Target, a STAS domain-containing protein from Streptomyces: MLLVTHRSDRAVVIALRGEVDLESVEPLRLALDREARQGGVPVVLDLSAVGFADTAMINVLLRARPGLGDRLRLAAPSALVMRLLRVLSLDEVFTIRAGRAACLDV

Starting binder, a 120-residue nanobody (VHH): QVQLVESGGGLVQAGGSLRLSCAASGFTISEWANGWYRQAPGKQRELVAAINIKDRTDYADFVEGRFTISRGNAKNTVYLQMNSLSVEDTAVYYCATYKIVGGTDLLSYWGQGTQVTVSS

The site is mostly helical. One stretch of the target supplies Thr55, Ile58, Asn59, Leu62, Arg63 and Pro66. Another supplies Arg83, Arg86, Val87 and Leu88, then runs into a loop carrying Ser89, Leu90 and Asp91. In the starting design, the binder's CDR3 lies against the first stretch and reaches target Leu88 and Leu90, CDR2 faces the second stretch and its loop, and framework Gln44 meets target Glu19 and Phe52. Numbering is sequential along each chain and follows no antibody scheme.

All structures and outcomes here are computed, and none comes from an experiment. Each design makes one replacement in the incumbent, meaning the best design so far, and is compared with it.

Modeling suggests that with p.Asn52Val the binder loses affinity for the target. In the starting design, this CDR2 asparagine hydrogen bonds to target Ser89. Valine is similar in size but has no polar group on its side chain. The variant cannot be placed reliably, so it is only an inference that a purely hydrophobic residue is a poor neighbor for this polar spot.

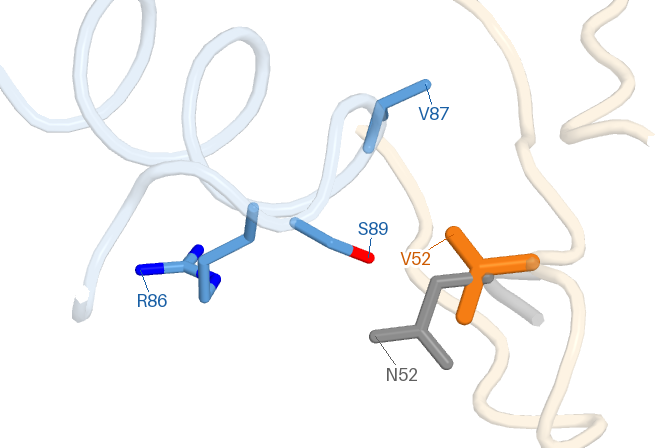
Binder p.Asn52Val near target Arg86, Val87 and Ser89, with the old side chain in gray, the new one in orange and target residues in blue. In every panel, a dashed line is a polar contact in that particular model; the text follows the consensus of the predictions, so the two can differ.

For the binder carrying p.Leu107Ile, predicted association with the target is on par with the incumbent. Neither leucine nor isoleucine keeps up a contact with the target from this CDR3 position, so moving the branch point plausibly matters little. A tie does not displace the incumbent, and the replacement is not carried forward.

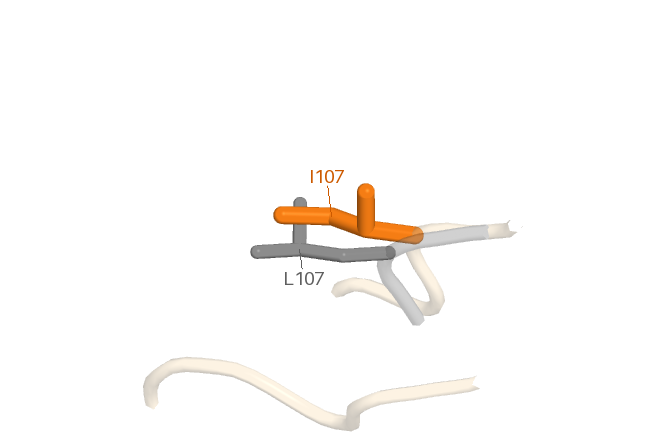
Binder p.Leu107Ile, with no target residue near enough to draw.

The replacement p.Asn52Thr renders the binder neither more nor less potent at binding, as modeled. The hydrogen bond to target Ser89 gives way to packing against target Val87. Threonine has nearly the shape of valine, with a hydroxyl in place of one methyl, which suggests that some polarity here matters more than that particular bond.

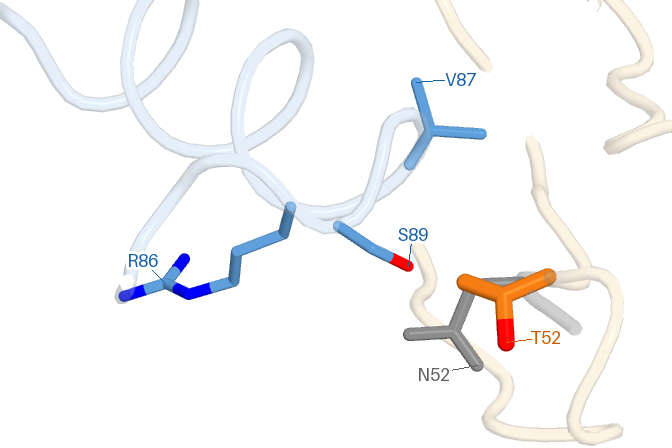
Binder p.Asn52Thr beside target Arg86, Val87 and Ser89.

Computed affinity following p.Asn52Ser is maintained relative to the incumbent. Serine only grazes target Val87 and Ser89, while binder Asp58 gains a salt bridge to target Arg83, which may offset the lost hydrogen bond. Asparagine, threonine and serine together point to a position that accepts small polar residues. Binder Asn52 stays.

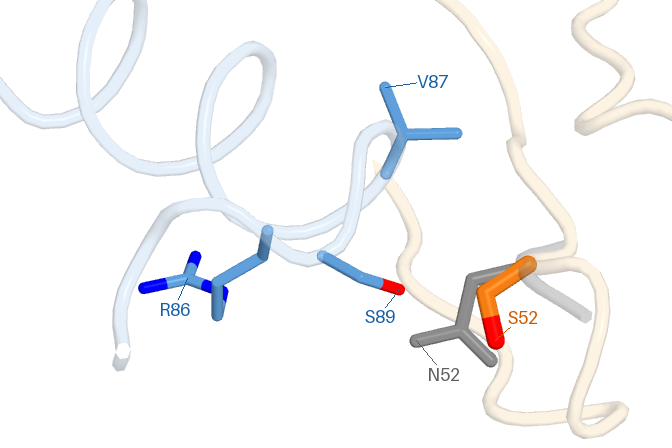
Binder p.Asn52Ser with target Arg86, Val87 and Ser89.

In CDR3, p.Tyr98Thr weakens predicted binding to the target. The tyrosine rests against target Thr55 and Leu88, spanning both helical stretches. No dependable geometry emerges for the threonine design, but a short side chain that branches right next to the backbone may be badly shaped to reach that surface.

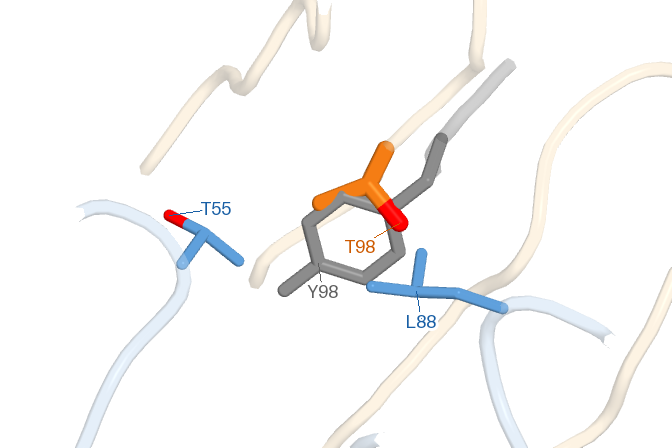
Binder p.Tyr98Thr facing target Thr55 and Leu88.

Introducing p.Gly102Asn is expected to leave affinity intact. This CDR3 position has no lasting contact with the target as either residue, and the loop appears able to take a side chain here. Binder Tyr98 picks up packing against target Val87, but with no net gain the incumbent stands.

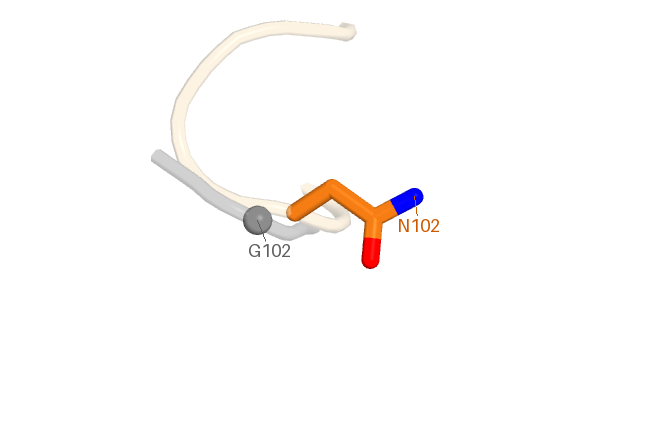
Binder p.Gly102Asn, with no target residue within drawing range.

Modeling suggests that the binder retains its affinity with p.Arg56Gln. The CDR2 arginine forms a salt bridge with target Asp91, whereas the shorter, neutral glutamine finds no regular partner. That ion pair seems dispensable, perhaps because its attraction is largely canceled by the cost of taking both charges out of water.

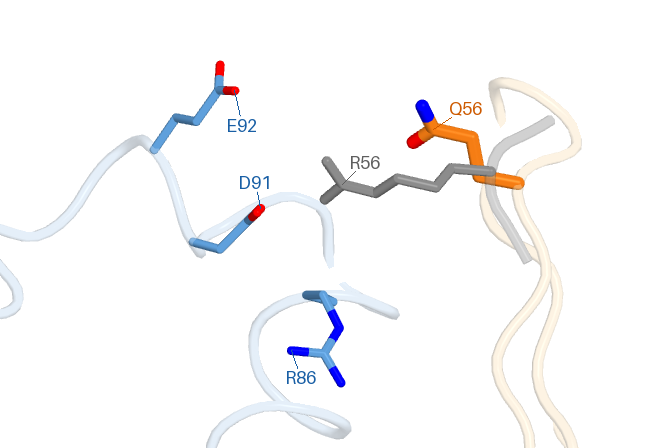
Binder p.Arg56Gln near target Arg86, Asp91 and Glu92.

For the design carrying p.Ala33Tyr, predicted association is strongly disfavored relative to the incumbent. The CDR1 alanine just brushes target Val87, and the tyrosine design has no trustworthy bound arrangement to inspect. Crowding is the likely explanation: a light contact from a methyl group does not mean there is room for an aromatic ring.

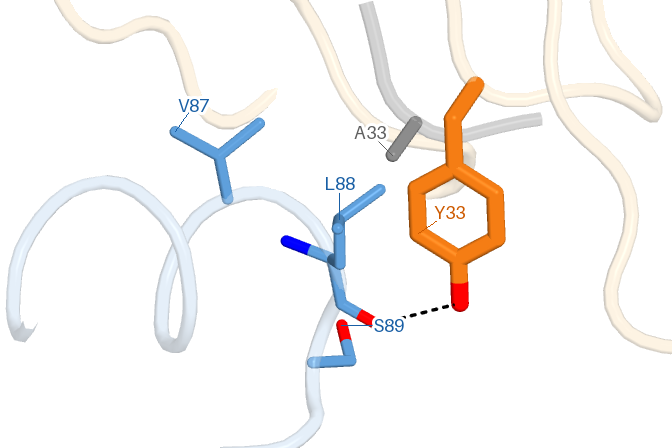
Binder p.Ala33Tyr beside target Val87, Leu88 and Ser89.

In the predictions, p.Asp58Gly renders the binder less potent at binding the target. This CDR2 aspartate lies against target Arg83 and forms a salt bridge with target Arg86, putting a negative charge beside a basic patch. Glycine removes both the charge and the packing surface, and may loosen the backbone too. Its modeled placement is too uncertain to separate these effects.

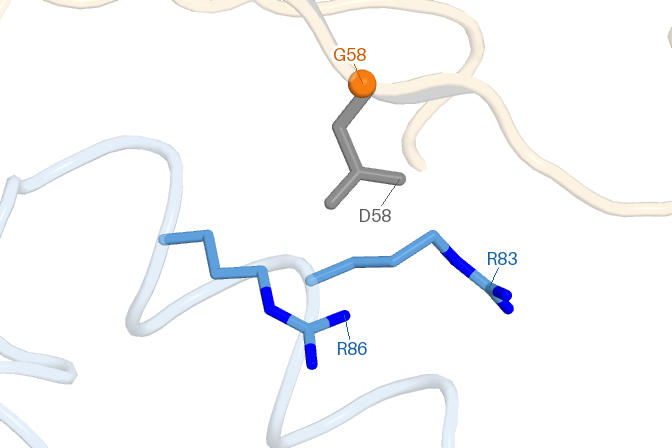
Binder p.Asp58Gly with target Arg83 and Arg86.

Predicted affinity following p.Leu106Lys decreases sharply against the incumbent. The CDR3 leucine nestles among target Thr55, Ile58 and Leu88, and there is a backbone hydrogen bond to target Asn59. Contacts for the lysine cannot be assigned with confidence. Presumably it brings a charge into a largely nonpolar patch with nothing to neutralize it.

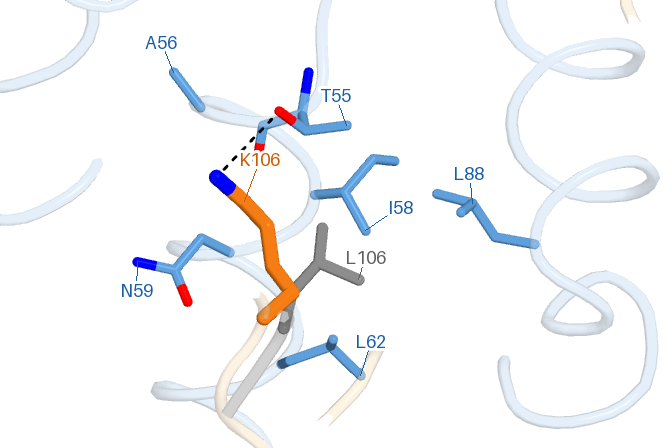
Binder p.Leu106Lys among target Thr55, Ile58, Asn59, Leu62 and Leu88.

Back in CDR2, p.Asp55Gly leaves modeled binding unchanged. Neither the aspartate nor the glycine engages the target consistently, and new packing between binder Thr104 and target Arg63 brings no clear benefit. Compare binder position 58, where the same chemical change is costly and the aspartate has target arginines to pair with.

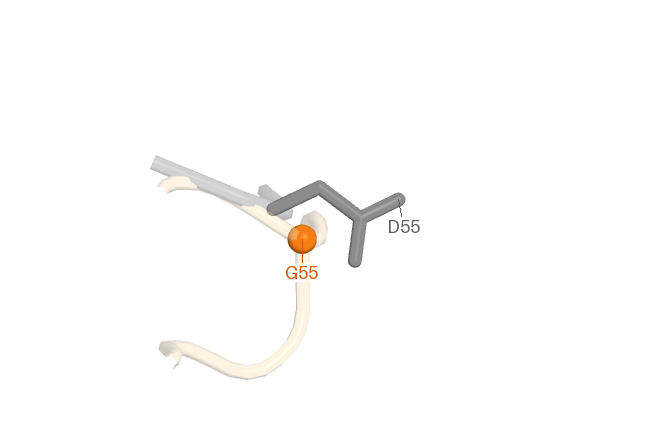
Binder p.Asp55Gly, with no target residue close enough to show.

The replacement p.Tyr98Asn is expected to leave affinity intact. Asparagine still packs against target Leu88, although the contact with target Thr55 goes, as does the hydrogen bond from binder Asn52 to target Ser89. So the aromatic ring is not required. Asparagine branches farther from the backbone than threonine and may simply reach target Leu88 better. The incumbent keeps its tyrosine.

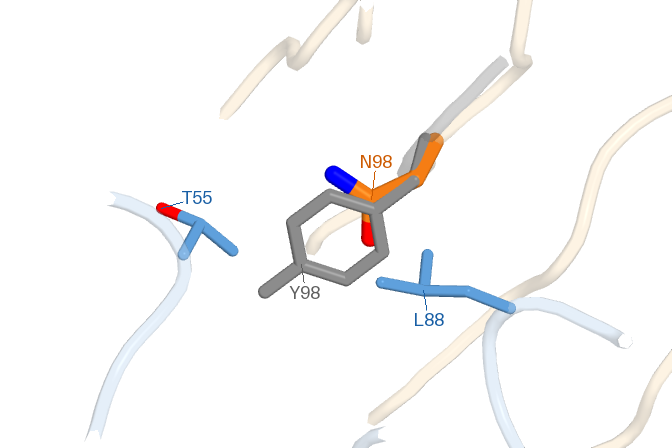
Binder p.Tyr98Asn facing target Thr55 and Leu88.

Modeling suggests that p.Ile100Tyr costs the binder affinity. The CDR3 isoleucine sits against target Leu62 and Leu90, an aliphatic side chain on an aliphatic surface. The tyrosine design does not settle into a clear position, so I can only infer that its larger, rigid ring fits those leucines less well.

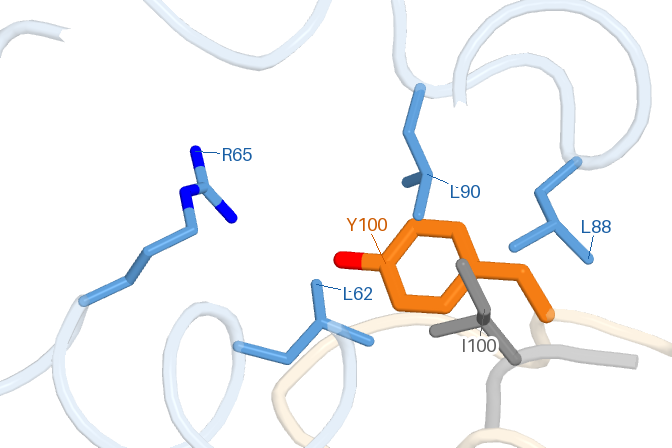
Binder p.Ile100Tyr near target Leu62, Arg65, Leu88 and Leu90.

For the binder carrying p.Ala33Leu, computed association is disfavored relative to the incumbent. Where alanine lightly meets target Val87, leucine yields no reliable picture of the contacts. The penalty is smaller than with tyrosine, which fits a size limit: even a hydrophobic residue chemically suited to valine appears to be too big.

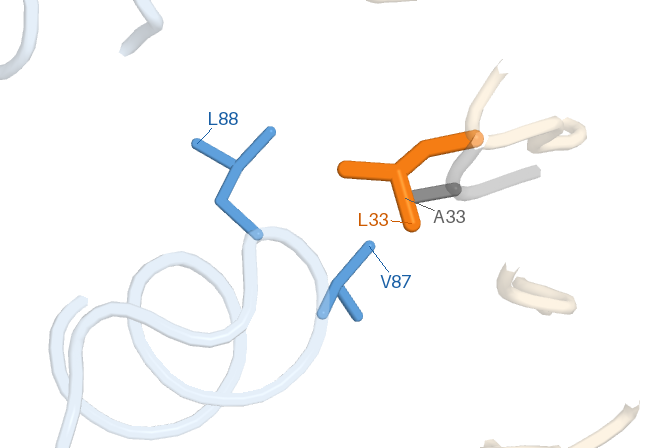
Binder p.Ala33Leu beside target Val87 and Leu88.

As modeled, p.Ile100Phe renders the binder less potent at binding. What takes the place of isoleucine's packing against target Leu62 and Leu90 is again unresolved. Since phenylalanine lacks tyrosine's hydroxyl and still loses ground, the bulk or flat shape of the ring is a likelier problem than polarity.

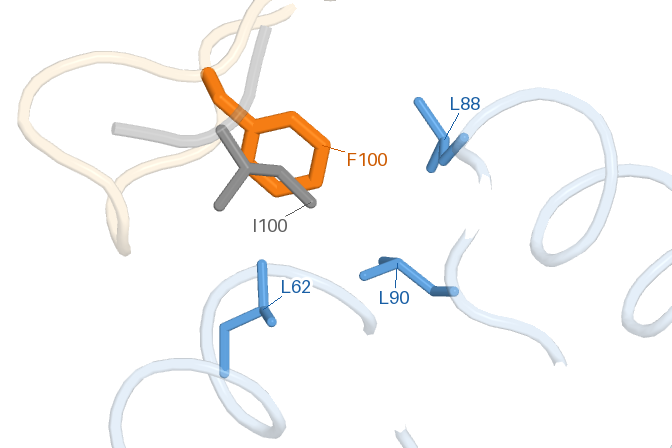
Binder p.Ile100Phe with target Leu62, Leu88 and Leu90.

Expected affinity following p.Ala50Ile decreases, taking the incumbent as reference. This CDR2 alanine already packs against target Val87, and the isoleucine design is too uncertain to read contacts from. As at binder position 33, added bulk probably holds the target helix away from a surface it otherwise approaches closely.

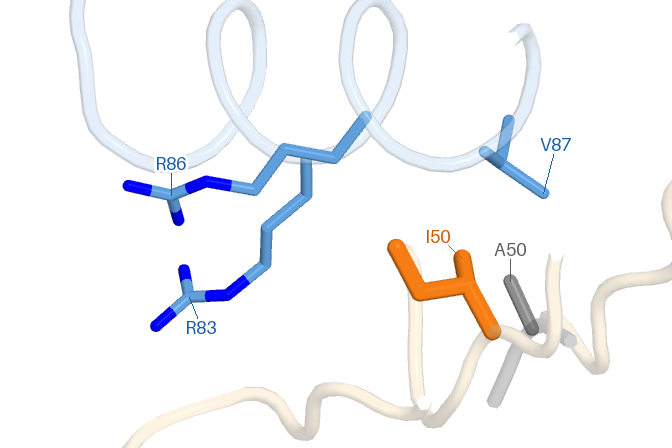
Binder p.Ala50Ile near target Arg83, Arg86 and Val87.

In CDR1, p.Asn34Val strengthens predicted binding. The asparagine has only marginal contact with target Val87 and the valine has no persistent contact at all, so direct interactions do not explain the gain. Binder Tyr98 does add packing against target Val87, but that also happens with p.Gly102Asn, to no benefit. An indirect effect on how the binder's loops sit is possible. This design becomes the incumbent, and Val34 is carried forward.

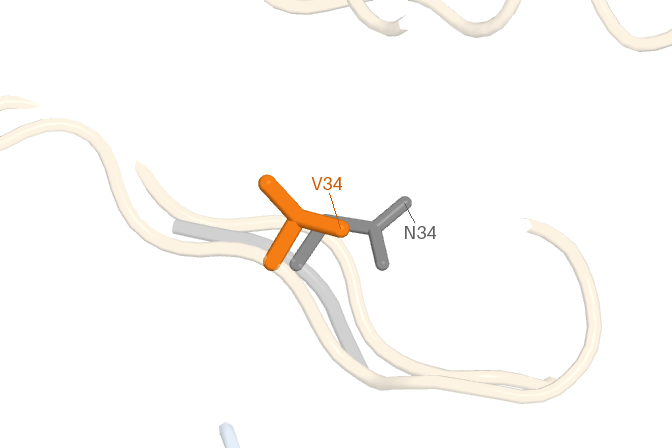
Binder p.Asn34Val, with no target residue near enough to appear.

Adding p.Ser108Glu is expected to raise affinity substantially over the new incumbent. The CDR3 serine has no stable hold on the target, whereas glutamate both hydrogen bonds to target Thr55 and packs against it. The longer side chain plausibly closes the distance, and a carboxylate is a good hydrogen bond acceptor. The gain comes despite the loss of the backbone hydrogen bond between binder Leu106 and target Asn59. The incumbent now carries Val34 and Glu108.

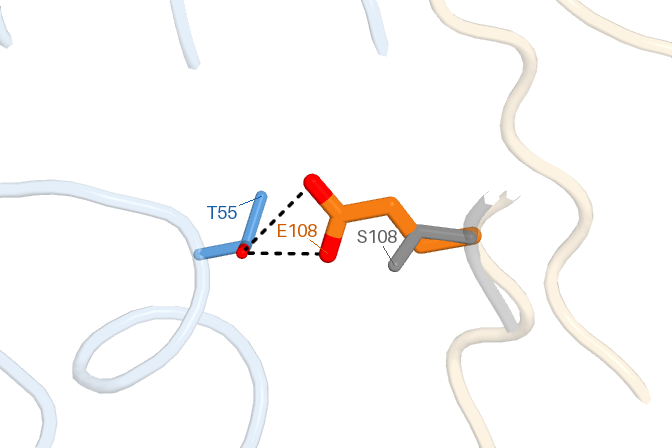
Binder p.Ser108Glu beside target Thr55.

Modeling suggests that this incumbent retains its affinity upon p.Asp55Asn. Binder position 55 makes no sustained contact with the target as either the acid or the amide. Together with the glycine design, this implies that its charge contributes little, and the replacement is not kept.

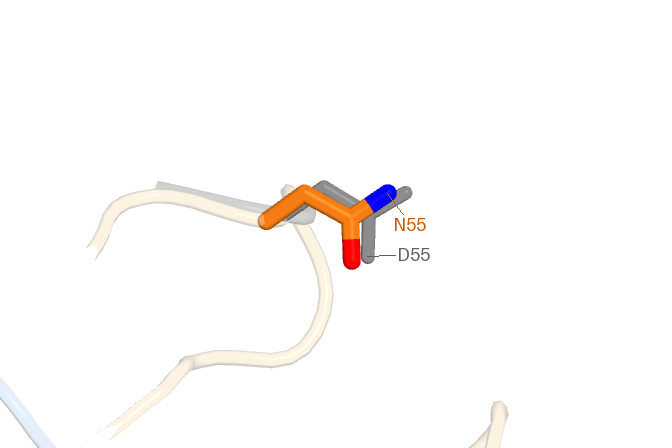
Binder p.Asp55Asn, with no target residue close enough to draw.

The best design overall is the start plus p.Asn34Val and p.Ser108Glu. It is predicted to bind far better than the start, with moderate confidence in the modeled interface.

Its sequence: QVQLVESGGGLVQAGGSLRLSCAASGFTISEWAVGWYRQAPGKQRELVAAINIKDRTDYADFVEGRFTISRGNAKNTVYLQMNSLSVEDTAVYYCATYKIVGGTDLLEYWGQGTQVTVSS

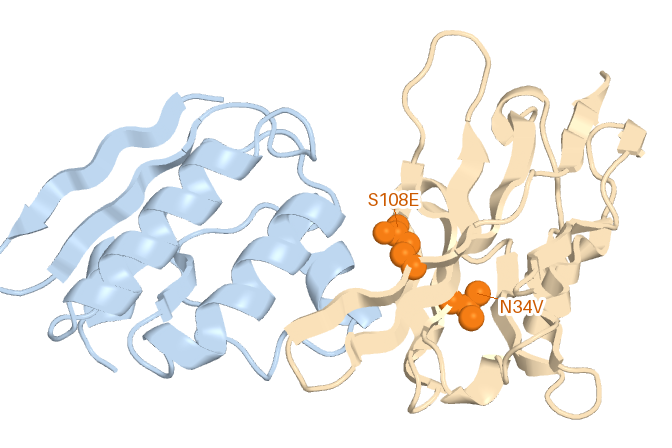
The whole final complex, with the target in pale blue, the binder in pale orange and the side chains from p.Asn34Val and p.Ser108Glu as orange spheres.

What the predictions favor against this target is, first, aliphatic packing from CDR3. Binder Leu106 covers target Thr55, Ile58, Asn59 and Leu88, and binder Ile100 meets target Leu62 and Leu90. Binder position 98 appears to need a side chain that reaches target Leu88, as tyrosine and asparagine both do. Around target Val87 the preference is for small residues, with alanine at binder positions 33 and 50. Valine is favored over asparagine at binder position 34, although it has no consistent contact with the target.

Among the polar contacts, the predictions favor binder Glu108 reaching target Thr55, binder Asp58 paired with target Arg86, and a small polar residue at binder position 52. Framework Asp61 also pairs with target Arg83, though no design tests its importance. Binder positions 55, 56, 102 and 107 tolerate the replacements tried. The binder changes to avoid, going by these models, are lysine at 106, bulk at 33 or 50, aromatic rings at 100, threonine at 98, glycine at 58 and valine at 52.